A nanobody against a tetratricopeptide repeat protein from Acinetobacter

The only aromatic side chain in this target site is a phenylalanine, set on a helix with a lysine and an asparagine for neighbors. A second helix runs past it carrying acidic residues, then small ones, then a run of positive charge that ends near a leucine at the chain's tail. The target is a tetratricopeptide repeat protein, possibly only one domain of it, from Acinetobacter. Such repeats are built from pairs of helices and commonly serve as docking surfaces for other proteins.

Target sequence: ITLVQLDQSEKAVQVYDELISQFKDSKIEEIQGILAKAYFNNGVALGDLDQSEKAVQVYAEFISQFKDSKNEEIQDAITRATKKIARNKL

Starting nanobody sequence: QVQLVQSGGGLVQAGGSLRLSCAASVRISSLVAIGWYRQAPGKQRELVADITSDGSILYADSGKGRFTISRDNAKNTVYLQMNRLKPEDTAVYYCHAEVGPYTTPIAWGQGTQVTVSS

The phenylalanine is Phe40, and the positive run includes Arg80, Lys83 and Arg87. Both chains are numbered sequentially, so nanobody positions do not follow an antibody numbering scheme. Every structure and every binding effect described here was computed, not measured. The modelling gave no dependable placement for the starting nanobody, so its contacts could not be described. Each mutant below was compared with the best design so far.

1. The first mutant had isoleucine in place of Tyr102, in the nanobody's third CDR loop. Its predicted binding was stronger than that of the starting design, and the mutation was kept. Ile102 was modelled against Lys37, Phe40 and Ala77 of the target. Without a reliable starting pose, there was no earlier contact to compare. A plausible reason is that a nonpolar side chain suits the surface offered by Phe40 and Ala77.

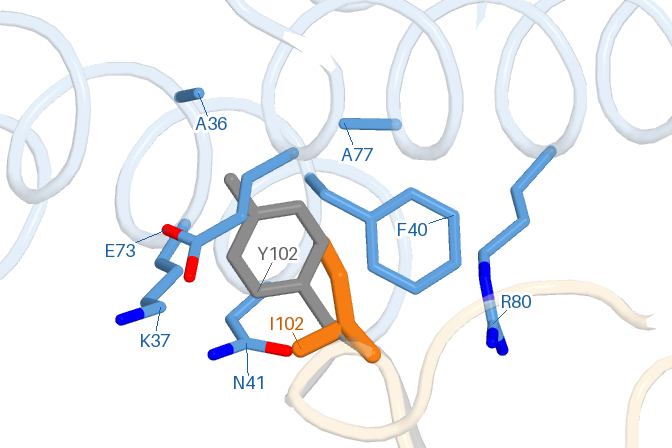
Close-up of isoleucine (orange) in place of Tyr102 (gray), with target residues including Lys37, Phe40 and Ala77 in blue. Throughout, dashed lines are the polar contacts of just the one model drawn; the discussion ignores those that don't recur across predictions.

2. The next mutant, built on the Ile102 design, had glutamate in place of Asp50 in the second CDR loop. It was expected to be a weaker binder, and Asp50 stayed. In the best design so far, Asp50 lay against Lys83 and formed salt bridges with Lys83 and Arg87. The glutamate mutant had no reliable pose. Glutamate keeps the negative charge, so its longer side chain may have been the difficulty.

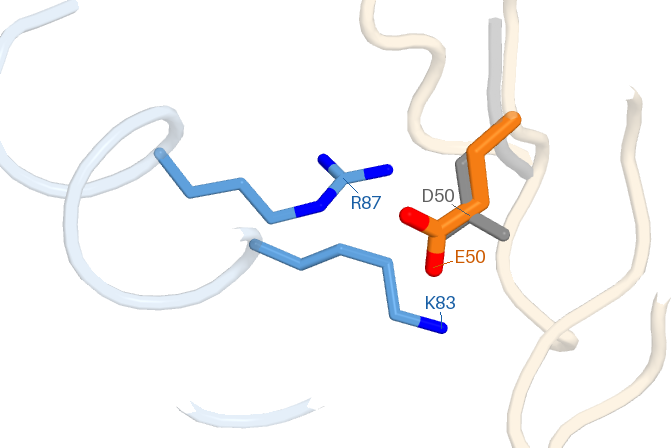
Close-up of glutamate in place of Asp50, with target residues Lys83 and Arg87.

3. At the same position, another mutant had asparagine in place of Asp50. Predicted affinity was essentially unchanged, and the mutation was not carried forward. The salt bridges to Lys83 and Arg87 were gone, and Asn50 had no lasting contact with the target. The nanobody also settled in a different pose, so the contacts at this one position do not explain how the prediction held level.

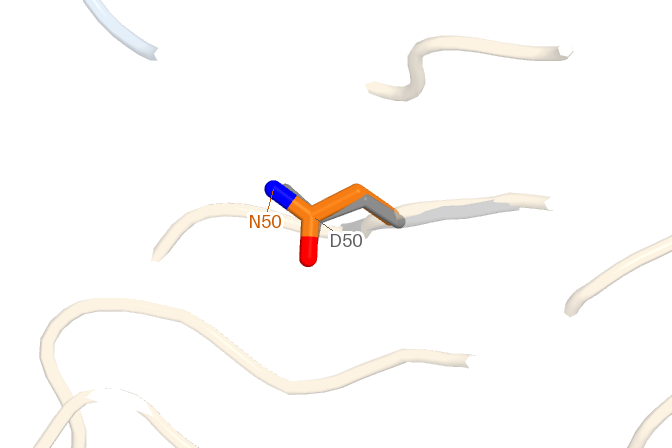
Close-up of asparagine in place of Asp50, with the old binder laid onto the new pose and no target residue close enough to be drawn.

4. This mutant had glutamine in place of Leu58, also in the second CDR loop. Predicted binding was much weaker, and Leu58 was retained. Leu58 had rested against Ala86, Arg87 and Leu90, close to the end of the target chain. With glutamine, the model no longer gave a trustworthy pose. The likely reason is polarity: glutamine is a poorer match than leucine for nonpolar neighbors such as Ala86 and Leu90.

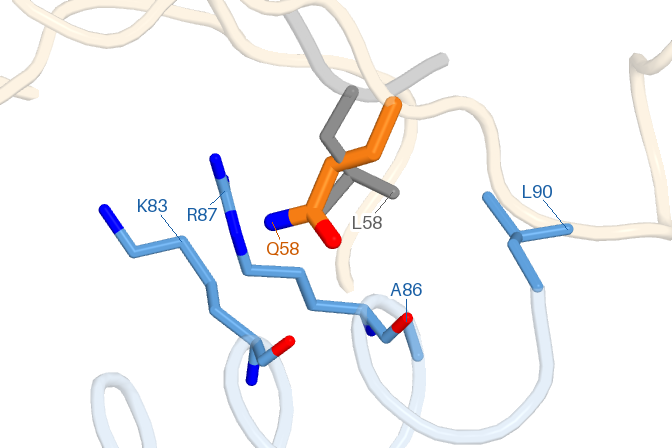
Close-up of glutamine in place of Leu58, with target residues Lys83, Ala86, Arg87 and Leu90.

5. Here the mutation was leucine in place of Ile102, the residue introduced in the first mutant. Predicted affinity stayed about the same, so isoleucine remained. Leu102 kept the contacts with Lys37, Phe40 and Ala77 and added one with Arg80. The two side chains are equal in size and both nonpolar, which probably accounts for the small difference between them.

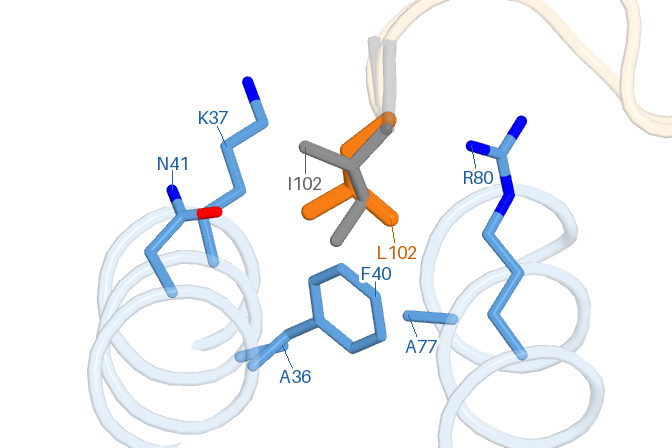
Close-up of leucine in place of Ile102, with target residues including Lys37, Phe40, Ala77 and Arg80.

6. The second CDR loop was changed again, with aspartate in place of Thr52. No clear change in predicted binding followed, and threonine was kept. Thr52 had made only marginal contact with Arg87, whereas Asp52 lay against that arginine and formed a salt bridge with it. The backbone of Asp50 also gained a hydrogen bond to Arg87. These additions did not translate into a better prediction, and the contacts do not show why.

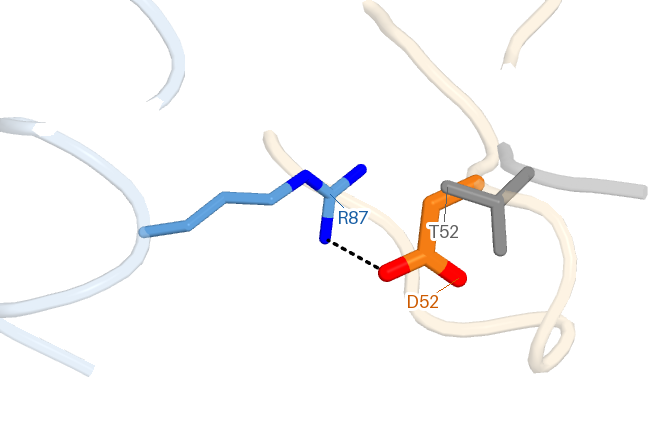
Close-up of aspartate in place of Thr52, with target residue Arg87.

7. Another mutant had glycine in place of Asp50. It was expected to be a much weaker binder, and Asp50 was kept. Glycine has no side chain with which to replace the salt bridges to Lys83 and Arg87, and the modelling could not place this mutant with any assurance. Losing both charge and polarity here is a reasonable explanation, since asparagine, which is polar though uncharged, had held level in an altered pose.

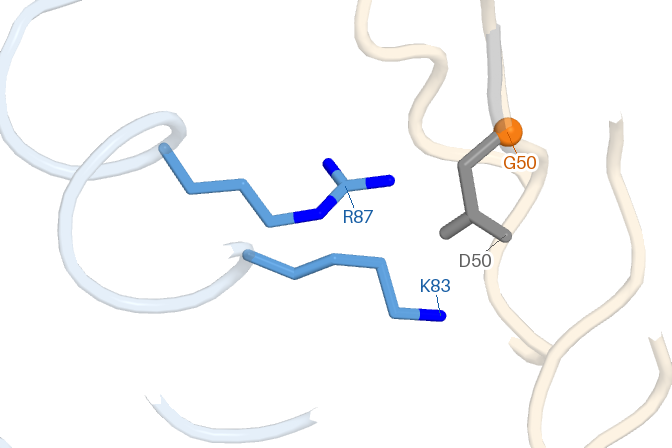
Close-up of glycine in place of Asp50, laid onto the earlier design's pose, with target residues Lys83 and Arg87.

8. The next mutation, in the third CDR loop, was arginine in place of Pro105. Predicted affinity increased, and Arg105 joined Ile102 in the best design so far. Pro105 had only grazed Asp76, while Arg105 lay along Glu73. A positively charged side chain probably suits this acidic stretch of the helix better than proline, which has no charge to offer.

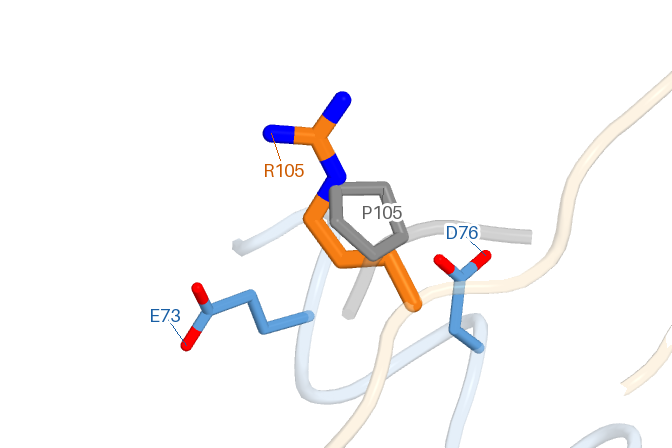
Close-up of arginine in place of Pro105, with target residues Glu73 and Asp76.

9. With Arg105 in place, a mutant was modelled with valine in place of Thr52. Predicted binding was weaker, and Thr52 remained. Val52 made closer contact with Arg87 than threonine had, and the backbone of Asp50 gained a hydrogen bond to the same arginine. More contact therefore did not mean a better prediction. One possible reason is that nonpolar valine gives the charged Arg87 no polar partner; aspartate, which does, had caused no loss.

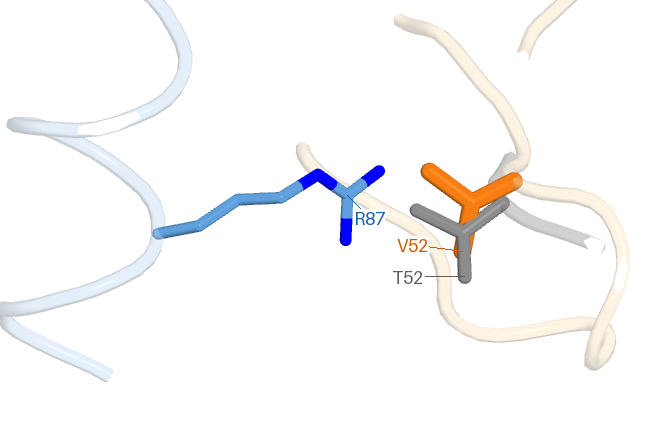
Close-up of valine in place of Thr52, with target residue Arg87.

10. The neighboring position was tested with asparagine in place of Ile51. The mutant was expected to be a weaker binder, and isoleucine stayed. Both residues touched Arg87 only lightly. Elsewhere, the Asp50 backbone gained a hydrogen bond to Arg87 and Trp108 came to rest on Thr79, while the Ser56 backbone lost its hydrogen bond to Arg87. This mixture of gains and losses does not account for the weaker prediction.

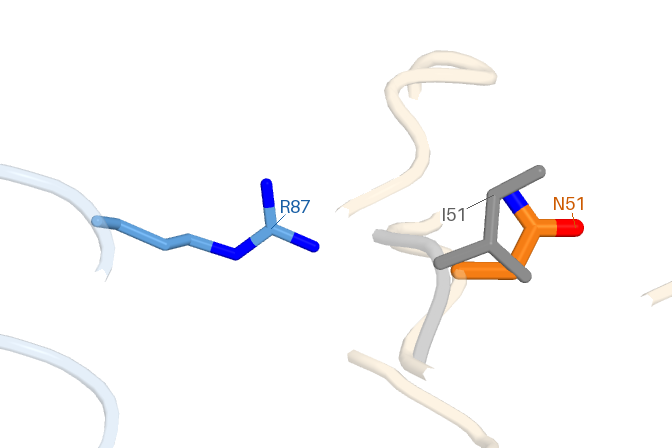
Close-up of asparagine in place of Ile51, with target residue Arg87.

11. This mutant had glutamate in place of Ser56, at the far side of the second CDR loop. Its predicted affinity was much the same, and the mutation was dropped. Ser56 had made hydrogen bonds to Arg87 through both its backbone and its side chain; Glu56 formed a salt bridge with that residue instead. Trp108 gained a hydrogen bond to Asp76, but Leu58 lost its contact with Ala86. One polar arrangement at Arg87 seems to have replaced another.

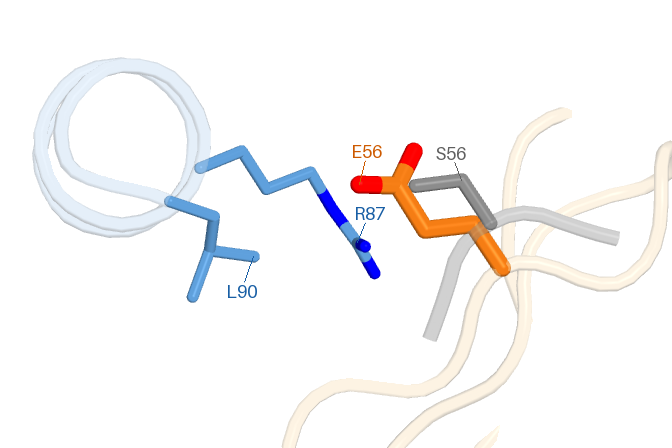
Close-up of glutamate in place of Ser56, with target residues Arg87 and Leu90.

12. In the third CDR loop, a mutant was given tyrosine in place of Pro101. Predicted binding showed no meaningful change, and proline was kept. Pro101 had made slight contact with Phe40 and Arg80, and Tyr101 found no stable partner on the target. Again Trp108 gained a hydrogen bond to Asp76 and Leu58 lost Ala86. The result suggests that this side chain contributes little to the modelled interface.

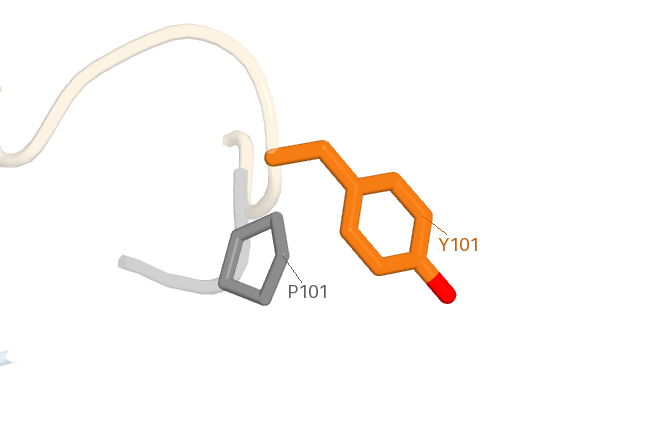
Close-up of tyrosine in place of Pro101, with the old binder laid onto the new pose and no target residue close enough to be drawn.

13. Position 50 was changed once more, to isoleucine in place of Asp50. Predicted affinity decreased sharply, and aspartate was retained. Isoleucine cannot form the salt bridges that Asp50 made with Lys83 and Arg87, and the mutant's pose was unreliable. A nonpolar side chain is probably a poor partner for two positive charges.

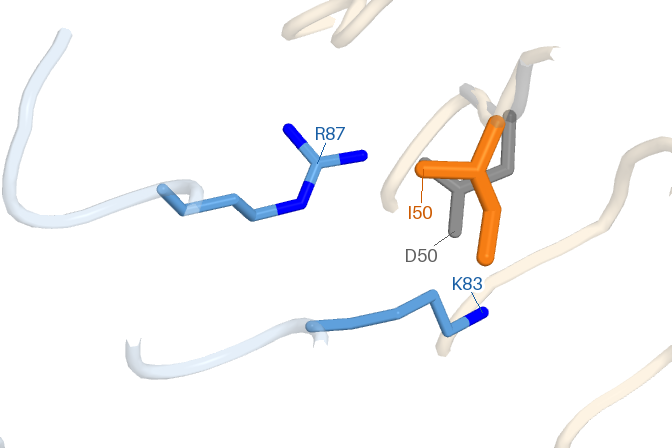
Close-up of isoleucine in place of Asp50, laid onto the earlier design's pose, with target residues Lys83 and Arg87.

14. The next mutant had methionine in place of Thr104, in the third CDR loop. It was expected to be a stronger binder, and Met104 was added to Ile102 and Arg105. Thr104 had contributed a backbone hydrogen bond to Arg80. Met104 instead lay against Lys37, Phe40, Glu73 and Ala77, between the two helices' contact surfaces. Leu58 exchanged Ala86 for Lys83, and Trp108 gained a hydrogen bond to Asp76. Methionine's larger nonpolar side chain probably helped by covering Phe40 and Ala77.

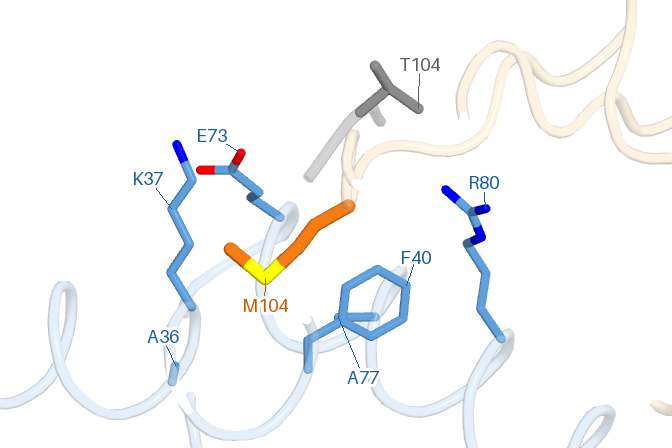
Close-up of methionine in place of Thr104, with the old binder laid onto the new pose and target residues including Lys37, Phe40, Glu73 and Ala77.

15. The first CDR loop was tested with lysine in place of Ala33. Predicted binding was far weaker, and alanine remained. Ala33 had sat at the edge of Lys83 with little contact, and the lysine mutant yielded no dependable pose. The probable reason is charge: a second lysine near Lys83 would be repelled by it, and it is also much larger than alanine.

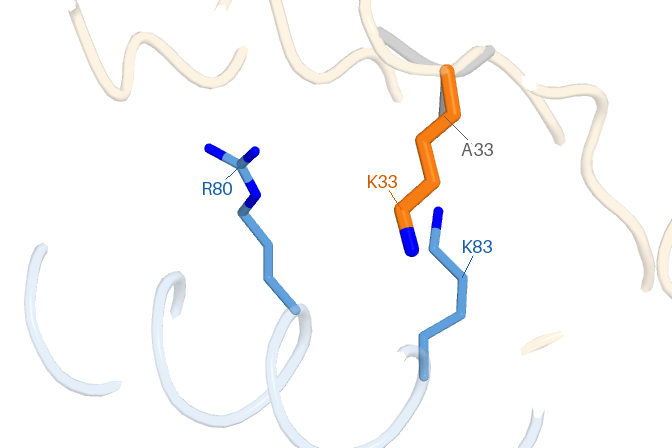
Close-up of lysine in place of Ala33, laid onto the earlier design's pose, with target residues Arg80 and Lys83.

16. A further mutant had phenylalanine in place of Asp50. It was expected to be a much weaker binder, and Asp50 was kept. Phe50 did lie against Lys83 and Arg87, but the salt bridges to both, and the Asp50 backbone hydrogen bond to Arg87, were lost. Tyr37 gained contact with Lys83, while Leu47 and Leu58 lost theirs and Ser56 lost its backbone hydrogen bond to Arg87. Surface contact from an uncharged ring probably did not make up for the missing negative charge.

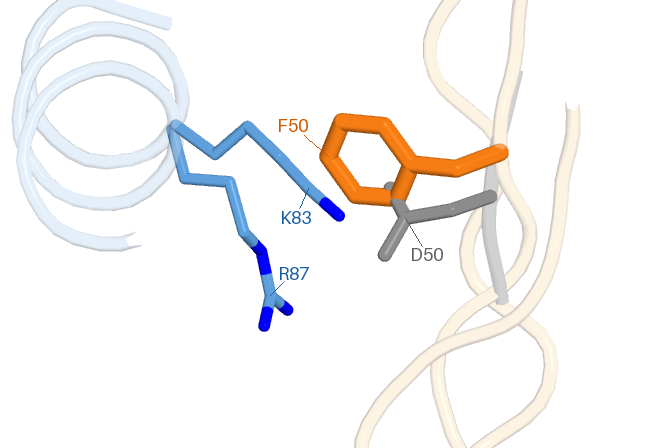
Close-up of phenylalanine in place of Asp50, with target residues Lys83 and Arg87.

17. Near the end of the third CDR loop, this mutant had arginine in place of Ile106. Predicted affinity fell by a large margin, and isoleucine was retained. Ile106 had nestled against Asp76, Thr79 and Arg80, and its backbone made a hydrogen bond to Asp76. The arginine mutant could not be placed reliably. A bulkier, positively charged side chain close to Arg80 is a likely source of the trouble, even with Asp76 nearby.

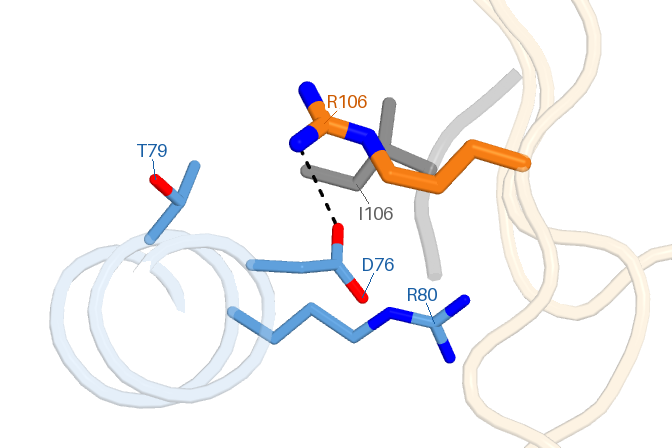
Close-up of arginine in place of Ile106, with target residues Asp76, Thr79 and Arg80.

18. Position 102 was then revisited, with arginine in place of Ile102. Predicted binding was stronger, and Arg102 entered the best design so far beside Met104 and Arg105. By this stage Ile102 touched only Asn41. Arg102 kept that contact, reached Val44 and formed a salt bridge with Asp48, although Leu58 lost its contact with Lys83. The opposite charges of Arg102 and Asp48 offer a plausible reason for the gain.

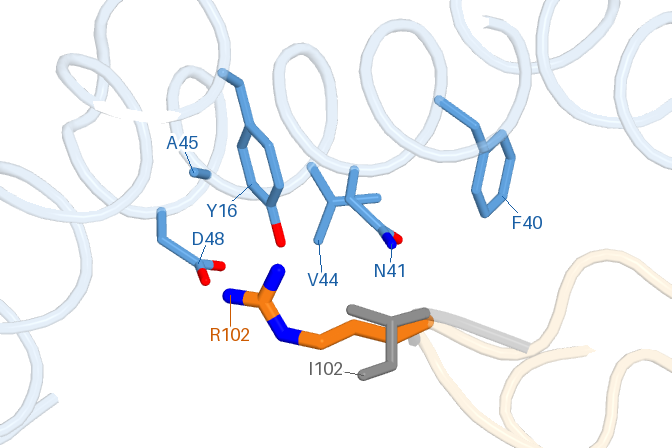
Close-up of arginine in place of Ile102, with target residues including Asn41, Val44 and Asp48.

19. The same position was given histidine in place of Arg102. Predicted affinity was about equal, so arginine stayed. His102 made a hydrogen bond to Asn41 and lay against Val44, but it did not form the salt bridge with Asp48. That bridge may therefore help without being indispensable, with the hydrogen bond to Asn41 perhaps compensating for its loss.

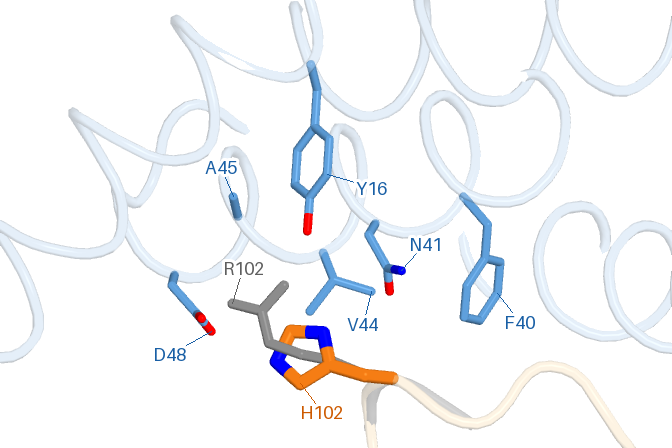
Close-up of histidine in place of Arg102, with target residues including Asn41, Val44 and Asp48.

The best design overall carried three mutations relative to the start: arginine in place of Tyr102, methionine in place of Thr104 and arginine in place of Pro105. Its predicted binding was much stronger than that of the starting nanobody, and its modelled pose was well defined.

Final nanobody sequence: QVQLVQSGGGLVQAGGSLRLSCAASVRISSLVAIGWYRQAPGKQRELVADITSDGSILYADSGKGRFTISRDNAKNTVYLQMNRLKPEDTAVYYCHAEVGPRTMRIAWGQGTQVTVSS

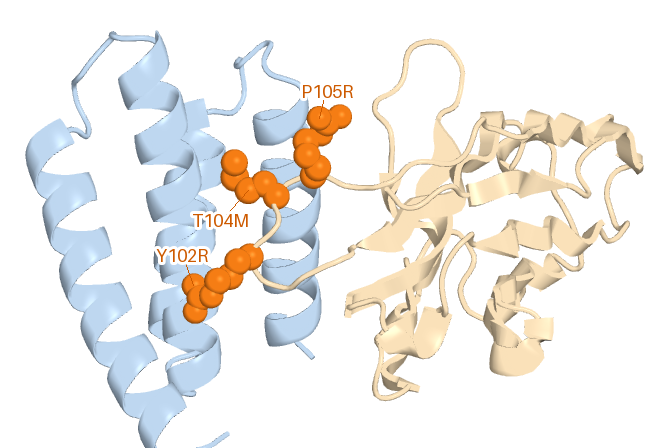
The whole final complex, with the target in pale blue, the binder in pale orange and the side chains that differ from the start as orange spheres.

What this target wants from a binder, so far as the predictions show, is a different character at each end of the site. At the positive end, they favor aspartate at position 50, facing Lys83 and Arg87. Glutamate, glycine, isoleucine and phenylalanine were all predicted to be worse there; asparagine held level, but only in a different pose. Glu98, never varied, also paired with Arg80 and Lys83 in the final model. Added positive charge is best avoided here, as the lysine at position 33 suggested. More negative charge is not automatically useful, since acidic residues at positions 52 and 56 gained salt bridges to Arg87 without improving the prediction.

Nonpolar side chains are favored at position 58, near Arg87 and Leu90, and at position 106, beside Thr79 and Arg80. Only one replacement was tried at each, so the limits of that preference are unknown. At position 104, methionine was favored over threonine, and it covered Phe40 and Ala77.

Toward the acidic residues, the predictions favor arginine at position 105, near Glu73 and Asp76, and at position 102, near Asp48. Position 102 is the more tolerant: isoleucine and leucine were predicted to perform alike there before Met104 was present, as were arginine and histidine after it. The best choice at one position may therefore depend on its neighbors, and a new contact is a reason to test a mutation, not proof that it will help.